# Nanobody substitutions against a bacterial Ig-like domain

The surface this nanobody covers is mostly exposed loop, on a bacterial Ig-like domain-containing protein from Planctomycetia. All structures and binding effects described here are computed, not measured.

Target sequence: MLISWKNCGALLSLLIVLQGCGGSNSPFDYVPVEGKITYEDGTPIEASKLKLVFDSQAPPIGDAHPRPGSVSVGANGEFKDVTSYKYADGLVPGKHKVSILYATDEEGNSLIPLEYTKGSTTPLVVDTNDSPFEIKVPKL

Starting nanobody: DVQLQESGGGLVQAGGSLRLSCAASGSTSSIFMMGWWRQAPGKEREFVARITSDGSTKLADSVKGRFTISIDSAENTLALQMNRLKPEDTAVYYCFAVAGFQYWGQGTQVTVSS

Co-folded model of the target and the binder:
């Protein structure tokens, strides 16, 4: 079996267990995800900087714990290139708690309910199977 | 987590000056914004000034031209230089930081006597 590591391409091999495309050196698999975050009325959260953190609910593999995923949010609330281990590798498959960082106005007031700003208190949960995500946050 | 500790409050005569400091510790590389709010007895909290990580500043109209906000990145220390102080500036001054999440200091008292 002659498989070039450099040419991770469209060659379809039958039933071969290969350490695959994606380039991860983590014990976890990753799946690309993307989505959009808005208020419940569909309007954007008007912050100069906005970041999402995705805390995996997957169990550890041995001593390895899943890394949180993160992404910067675009001006219209759209995001892609969610990153956990290597740039744009996505998330560990399954459910993730979502917290929202830097959602503040120019005077430092929160633009969202404070429970959404911490992984320990956030009510937001997404499943990688439901990508692209539609995340809605109540207005204050 | 970020911890904030204010210093430099005290009693000063009208027309005088004070310099408040706020030392940040913990996860300080994640700080996007730092600033000051104040609260006088019986009044709501009032925005004073803030500075963002790119050096952009905003001051409340009531303090423009008298107060200057700055940050010493080598010491992770926020400063508020308060000149030409008035009795109306009497308040507890609270340092805040945005580092994903909002953080607040315990406050430092500024009293301006006539």

Numbering runs sequentially along each chain, without an antibody numbering scheme. The binder's three CDR loops and part of its framework meet the target's Tyr102 to Asn109 stretch, along with target Lys49 and Lys118. Every substitution is in the binder. Each variant is made from and compared with the baseline, the best design so far.

## Variant 1

Problem: Does Val98 to Leu in CDR3 increase, decrease or leave unchanged the predicted binding?

Solution: It increases. Valine packs against target Thr104, while the longer leucine also reaches target Tyr102. The added nonpolar contact probably explains the gain, and Leu98 joins the baseline.

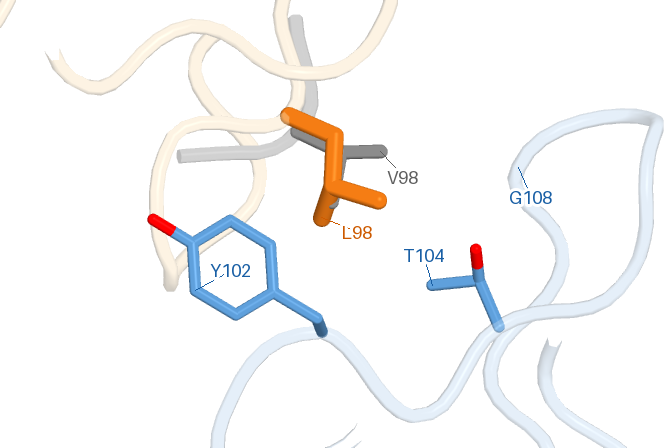
Val98 to Leu beside target Tyr102, Thr104 and Gly108, with the old side chain gray, the new one orange and target residues blue. Only one of the repeated predictions is pictured each time, with dashes for its possible hydrogen bonds; the text goes by what most predictions agree on, which may be fewer bonds.

## Variant 2

Problem: What verdict would you give Phe101 to Met in CDR3?

Solution: Favourable; predicted binding goes up. Phenylalanine rests on target Lys118, and methionine touches both Lys118 and Thr117. A flexible nonpolar chain may follow this surface better than a rigid ring. Met101 is carried forward.

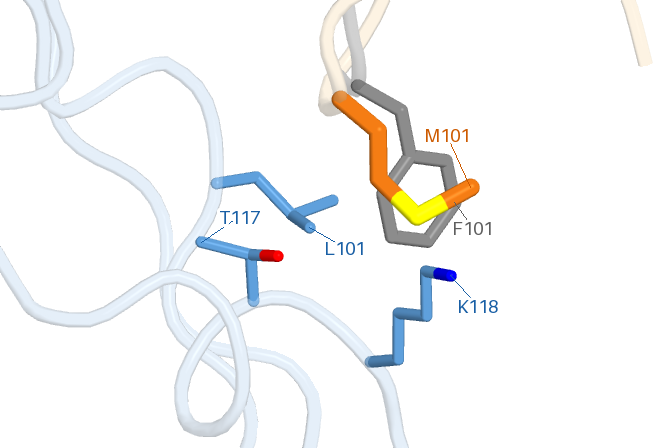
Phe101 to Met, with target Leu101, Thr117 and Lys118.

## Variant 3

Problem: Relative to the baseline, does Phe32 to Ser in CDR1 give a tighter or a looser binder?

Solution: Looser, in the model. The ring lies against target Lys49 and Tyr102, whereas serine only grazes Tyr102. Binder Trp37 also loses its hydrogen bond to the target's Glu107 backbone. These losses plausibly cost binding in this background, and Phe32 stays.

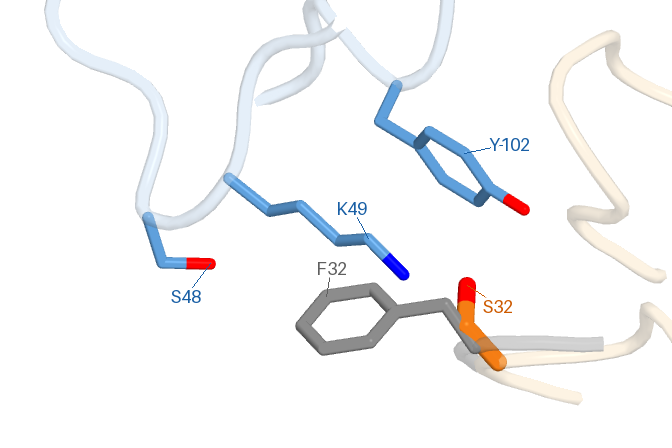
Phe32 to Ser, with target Ser48, Lys49 and Tyr102.

## Variant 4

Problem: Is the Gln102 to Arg variant, in CDR3, predicted to bind more strongly?

Solution: No, it appears comparable. Arginine preserves glutamine's hydrogen bond to the backbone of target Gly108 and adds packing against target Thr104. The extra contact brings no clear benefit here, so the baseline keeps Gln102.

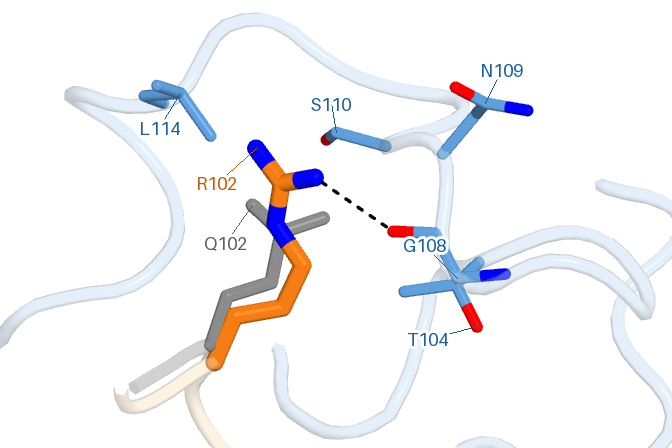
Gln102 to Arg, with target Thr104, Gly108, Asn109, Ser110 and Leu114.

## Variant 5

Problem: How would you classify the effect of Phe32 to Tyr on binding?

Solution: Predicted binding is essentially unchanged. Both rings lie against target Lys49 and Tyr102, and the added hydroxyl finds no apparent partner. The baseline stands.

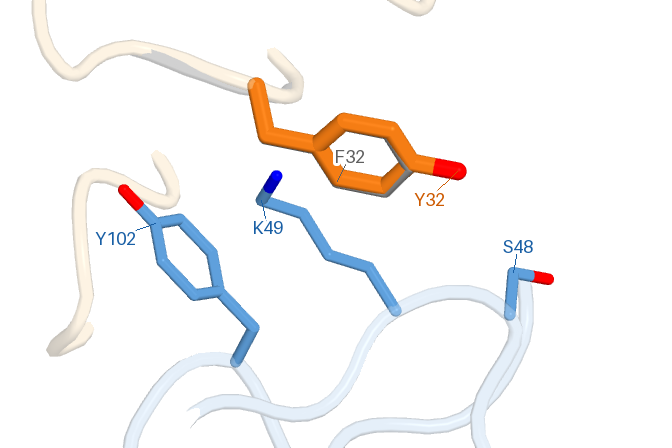
Phe32 to Tyr, with target Ser48, Lys49 and Tyr102.

## Variant 6

Problem: What is your verdict on Leu98 to Val?

Solution: Unfavourable; computed binding goes down. Valine still touches target Thr104 but falls short of target Tyr102, and new packing between binder Phe96 and target Glu107 does not compensate. This reversal supports the idea that leucine's reach matters. Leu98 stays.

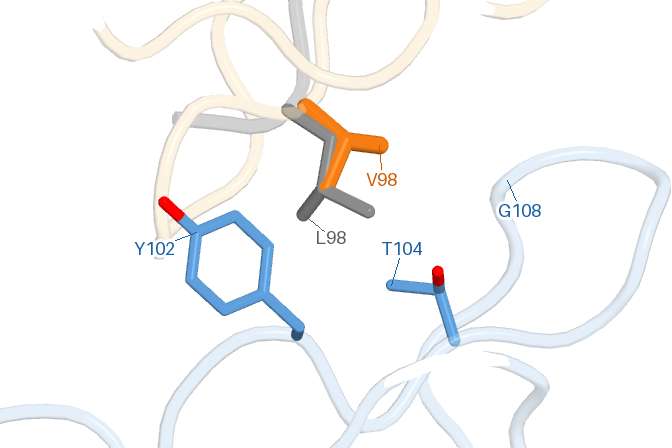
Leu98 to Val, with target Tyr102, Thr104 and Gly108.

## Variant 7

Problem: Does Met101 to Asp make the binder tighter or looser than the baseline?

Solution: Much looser, by prediction. Methionine's packing on target Thr117 and Lys118 disappears, and aspartate makes no lasting contact. Binder Gln102 also loses its hydrogen bond to target Gly108. Although lysine is positively charged, this spot seems to reward packing along its hydrocarbon chain, which a short acid cannot supply. Met101 remains.

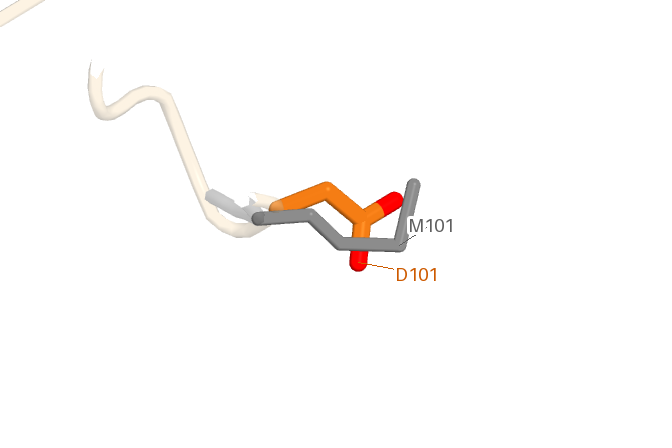
Met101 to Asp, with the old binder overlaid on the new pose and no target residue near enough to draw.

## Variant 8

Problem: Is the Ser30 to Arg variant, in CDR1, expected to bind more strongly?

Solution: No, it appears comparable. Either residue hydrogen-bonds to target Tyr102 through its own backbone, which probably explains why the side chain matters little. The baseline retains Ser30.

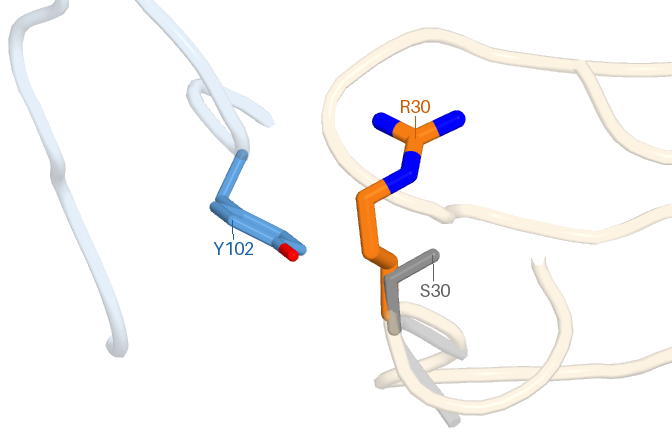
Ser30 to Arg, with target Tyr102.

## Variant 9

Problem: Does Phe32 to Asp increase, decrease or leave unchanged the predicted binding?

Solution: It decreases sharply. Aspartate still touches target Tyr102 and replaces the ring's packing on target Lys49 with a salt bridge. However, binder Ser30 and Trp37 lose their hydrogen bonds to target Tyr102 and Glu107, and binder Met101 leaves target Thr117. The charge pair seems to come at the expense of the wider fit. Phe32 stays.

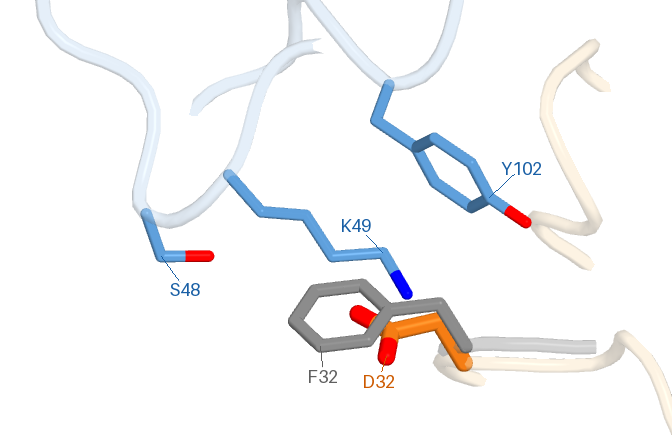
Phe32 to Asp, with target Ser48, Lys49 and Tyr102.

## Variant 10

Problem: What verdict would you give Gln102 to Tyr?

Solution: Strongly unfavourable; predicted binding drops steeply. Glutamine hydrogen-bonds to the target's Gly108 backbone, but the tyrosine variant cannot be placed reliably on the target. A stiff ring may be unable to reach that backbone as flexible glutamine and arginine do. The baseline stands.

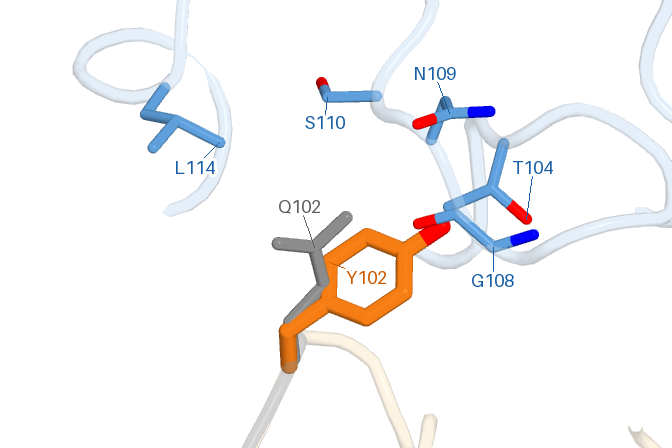
Gln102 to Tyr overlaid on the earlier pose, with target Thr104, Gly108, Asn109, Ser110 and Leu114.

## Variant 11

Problem: Is the Gly100 to Ala variant, in CDR3, a tighter or a looser binder than the baseline?

Solution: It is predicted to be far looser. Glycine forms a backbone-to-backbone hydrogen bond with target Tyr102, and with alanine the binding mode becomes uncertain. Even a methyl group may crowd this close approach, or the loop may need a shape that only glycine readily adopts. Gly100 is kept.

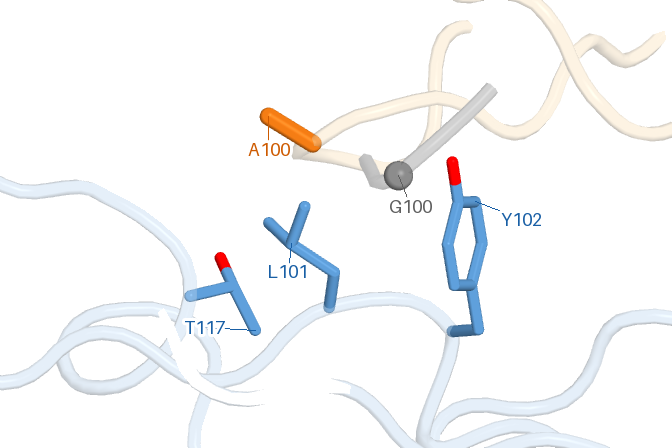
Gly100 to Ala, with target Leu101, Tyr102 and Thr117.

## Variant 12

Problem: Is the Leu98 to Lys variant predicted to bind more strongly?

Solution: No, it appears to bind much more weakly. Leucine nestles against target Tyr102 and Thr104, while lysine yields no dependable model of the complex. Burying a charge between these uncharged residues is probably costly. Leu98 remains.

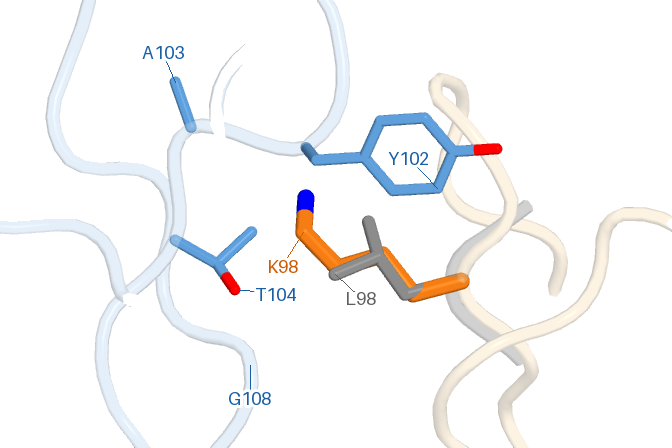
Leu98 to Lys overlaid on the earlier pose, with target Tyr102, Ala103, Thr104 and Gly108.

## Variant 13

Problem: How would you classify the effect of Gly100 to Lys on binding?

Solution: Greatly decreased, in the model. The backbone pairing with target Tyr102 gives way to an uncertain placement. A long, charged side chain presumably meets the same limit of space or loop shape as alanine. The baseline stands.

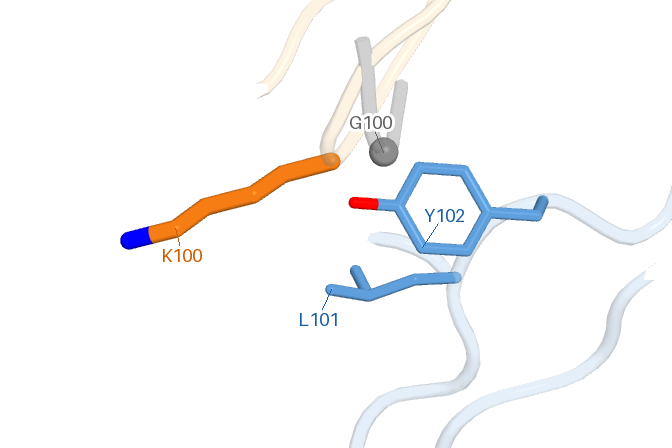
Gly100 to Lys, with target Leu101 and Tyr102.

## Variant 14

Problem: What is your verdict on Arg50 to Asn in CDR2?

Solution: Neutral; predicted binding is about flat. Like arginine, asparagine hydrogen-bonds to the target's Glu106 backbone, so a positive charge seems dispensable here. Binder Lys58 gains packing on Glu106 but loses its salt bridge to target Glu107. Binder Trp37 loses its hydrogen bond to Glu107, and binder Met101 slips off target Thr117. The contacts do not explain why these losses cost so little. Arg50 stays.

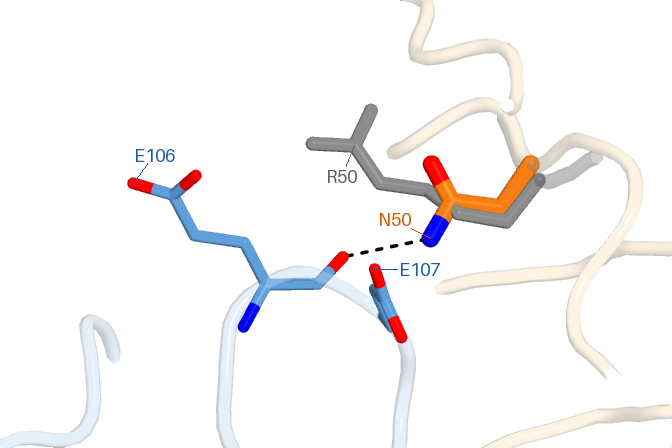
Arg50 to Asn, with target Glu106 and Glu107.

## Variant 15

Problem: Relative to the baseline, does Gly100 to Ser give a tighter or a looser binder?

Solution: Much looser, as computed. Glycine's backbone bond to target Tyr102 is again replaced by an unreliable pose. Small nonpolar, small polar and long charged replacements all fare badly, suggesting that having a side chain at all is the obstacle. Gly100 remains.

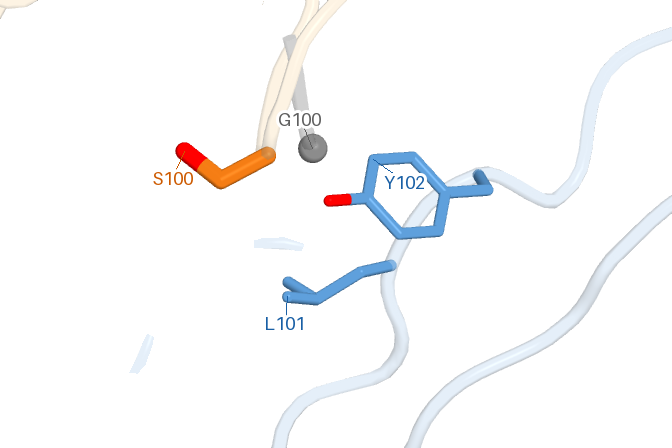
Gly100 to Ser, with target Leu101 and Tyr102.

## Variant 16

Problem: Is the Arg50 to Gln variant expected to bind more strongly?

Solution: No, it appears to bind far more weakly. Arginine hydrogen-bonds to the target's Glu106 backbone, but the glutamine variant settles into no convincing position. Lost charge alone cannot be the reason, since asparagine is tolerated, and the contacts leave the difference unexplained. The baseline stands.

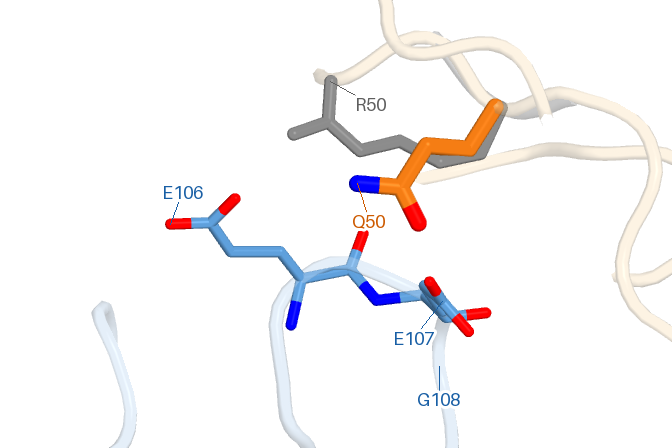
Arg50 to Gln overlaid on the earlier pose, with target Glu106, Glu107 and Gly108.

## Variant 17

Problem: Together, do Phe32 to Ser and Gln102 to Arg increase, decrease or leave unchanged the predicted binding?

Solution: It increases. Ser32 gives up the ring's contact with target Lys49 but packs against target Tyr102. Arg102 keeps the hydrogen bond to target Gly108 and adds contact with target Thr104, while binder Trp37 loses its bond to target Glu107. On this same baseline, serine alone is unfavourable and arginine alone is neutral, so the gain belongs to the pair. Serine sits more firmly on target Tyr102 than it does alone, though the contacts do not show why. Both substitutions join the baseline.

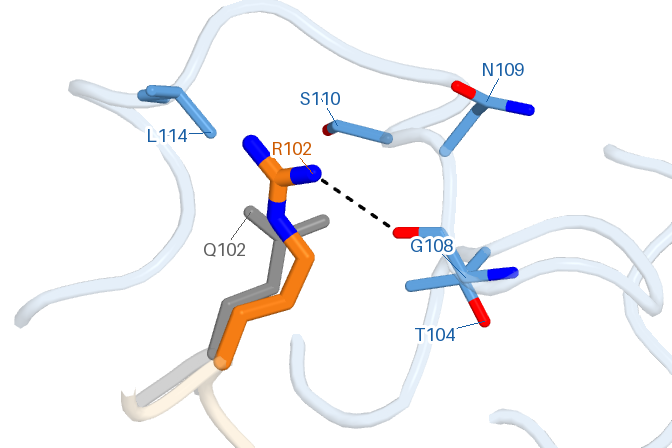
Gln102 to Arg, with target Thr104, Gly108, Asn109, Ser110 and Leu114.

## Variant 18

Problem: What verdict would you give Phe96 to Trp in CDR3?

Solution: Strongly unfavourable; predicted binding falls a long way. Phenylalanine rests on target Gly108, and tryptophan touches Glu107 as well. Binder Trp37 regains its hydrogen bond to Glu107, and binder Arg50 gains packing on target Glu106. These added contacts do not account for the result, though the larger ring may strain the fit. Phe96 stays.

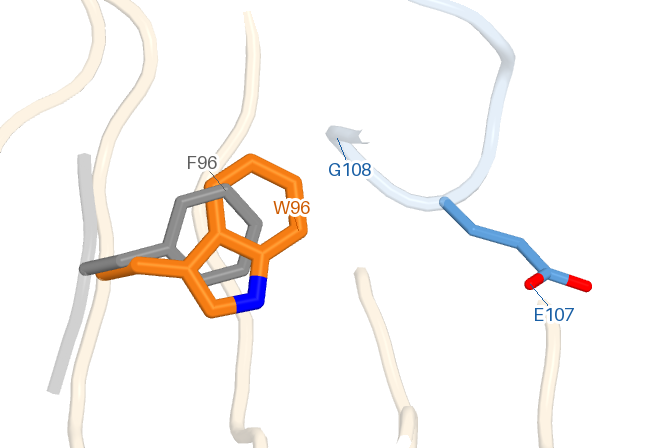
Phe96 to Trp, with target Glu107 and Gly108.

## What this target wants from a binder

The best design is variant 17, which carries Phe32 to Ser, Val98 to Leu, Phe101 to Met and Gln102 to Arg. Its interface is modelled with confidence, and it is predicted to bind far better than the starting nanobody.

Final sequence: DVQLQESGGGLVQAGGSLRLSCAASGSTSSISMMGWWRQAPGKEREFVARITSDGSTKLADSVKGRFTISIDSAENTLALQMNRLKPEDTAVYYCFALAGMRYWGQGTQVTVSS

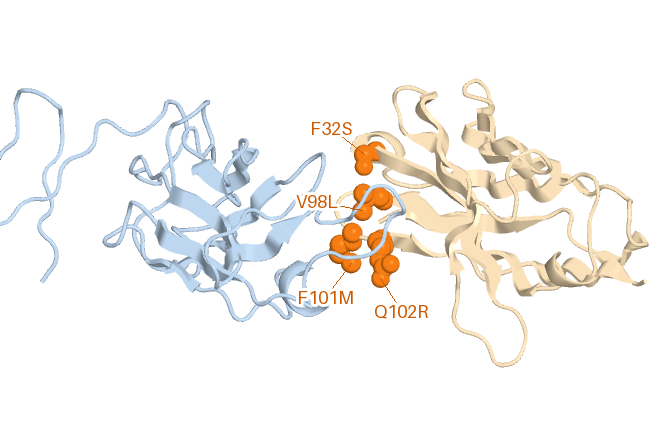
The final complex, with the target pale blue, the binder pale orange and side chains that differ from the start as orange spheres.

In the binder's CDR3, the predictions favor leucine at 98 to span target Tyr102 and Thr104, glycine at 100 to pair with the target backbone, and flexible, nonpolar methionine at 101 against target Lys118. Beside target Gly108, they favor phenylalanine at 96 and a flexible hydrogen-bond donor at 102. With Gln102, binder position 32 does best with an aromatic ring, but Ser32 and Arg102 together do better still.

Binder position 30 works through its backbone and accepts serine or arginine, while position 50 reaches the target's Glu106 backbone with arginine or asparagine. Binder Met33, Trp37, Phe47 and Lys58 also hold the target's Glu106 to Asn109 stretch, though no variant tests them.

The predictions argue against a side chain at binder position 100, aspartate at 32 or 101, lysine at 98, glutamine at 50, tryptophan at 96 and tyrosine at 102. Overall, they favor close packing and backbone hydrogen bonds over added charge pairs or extra bulk.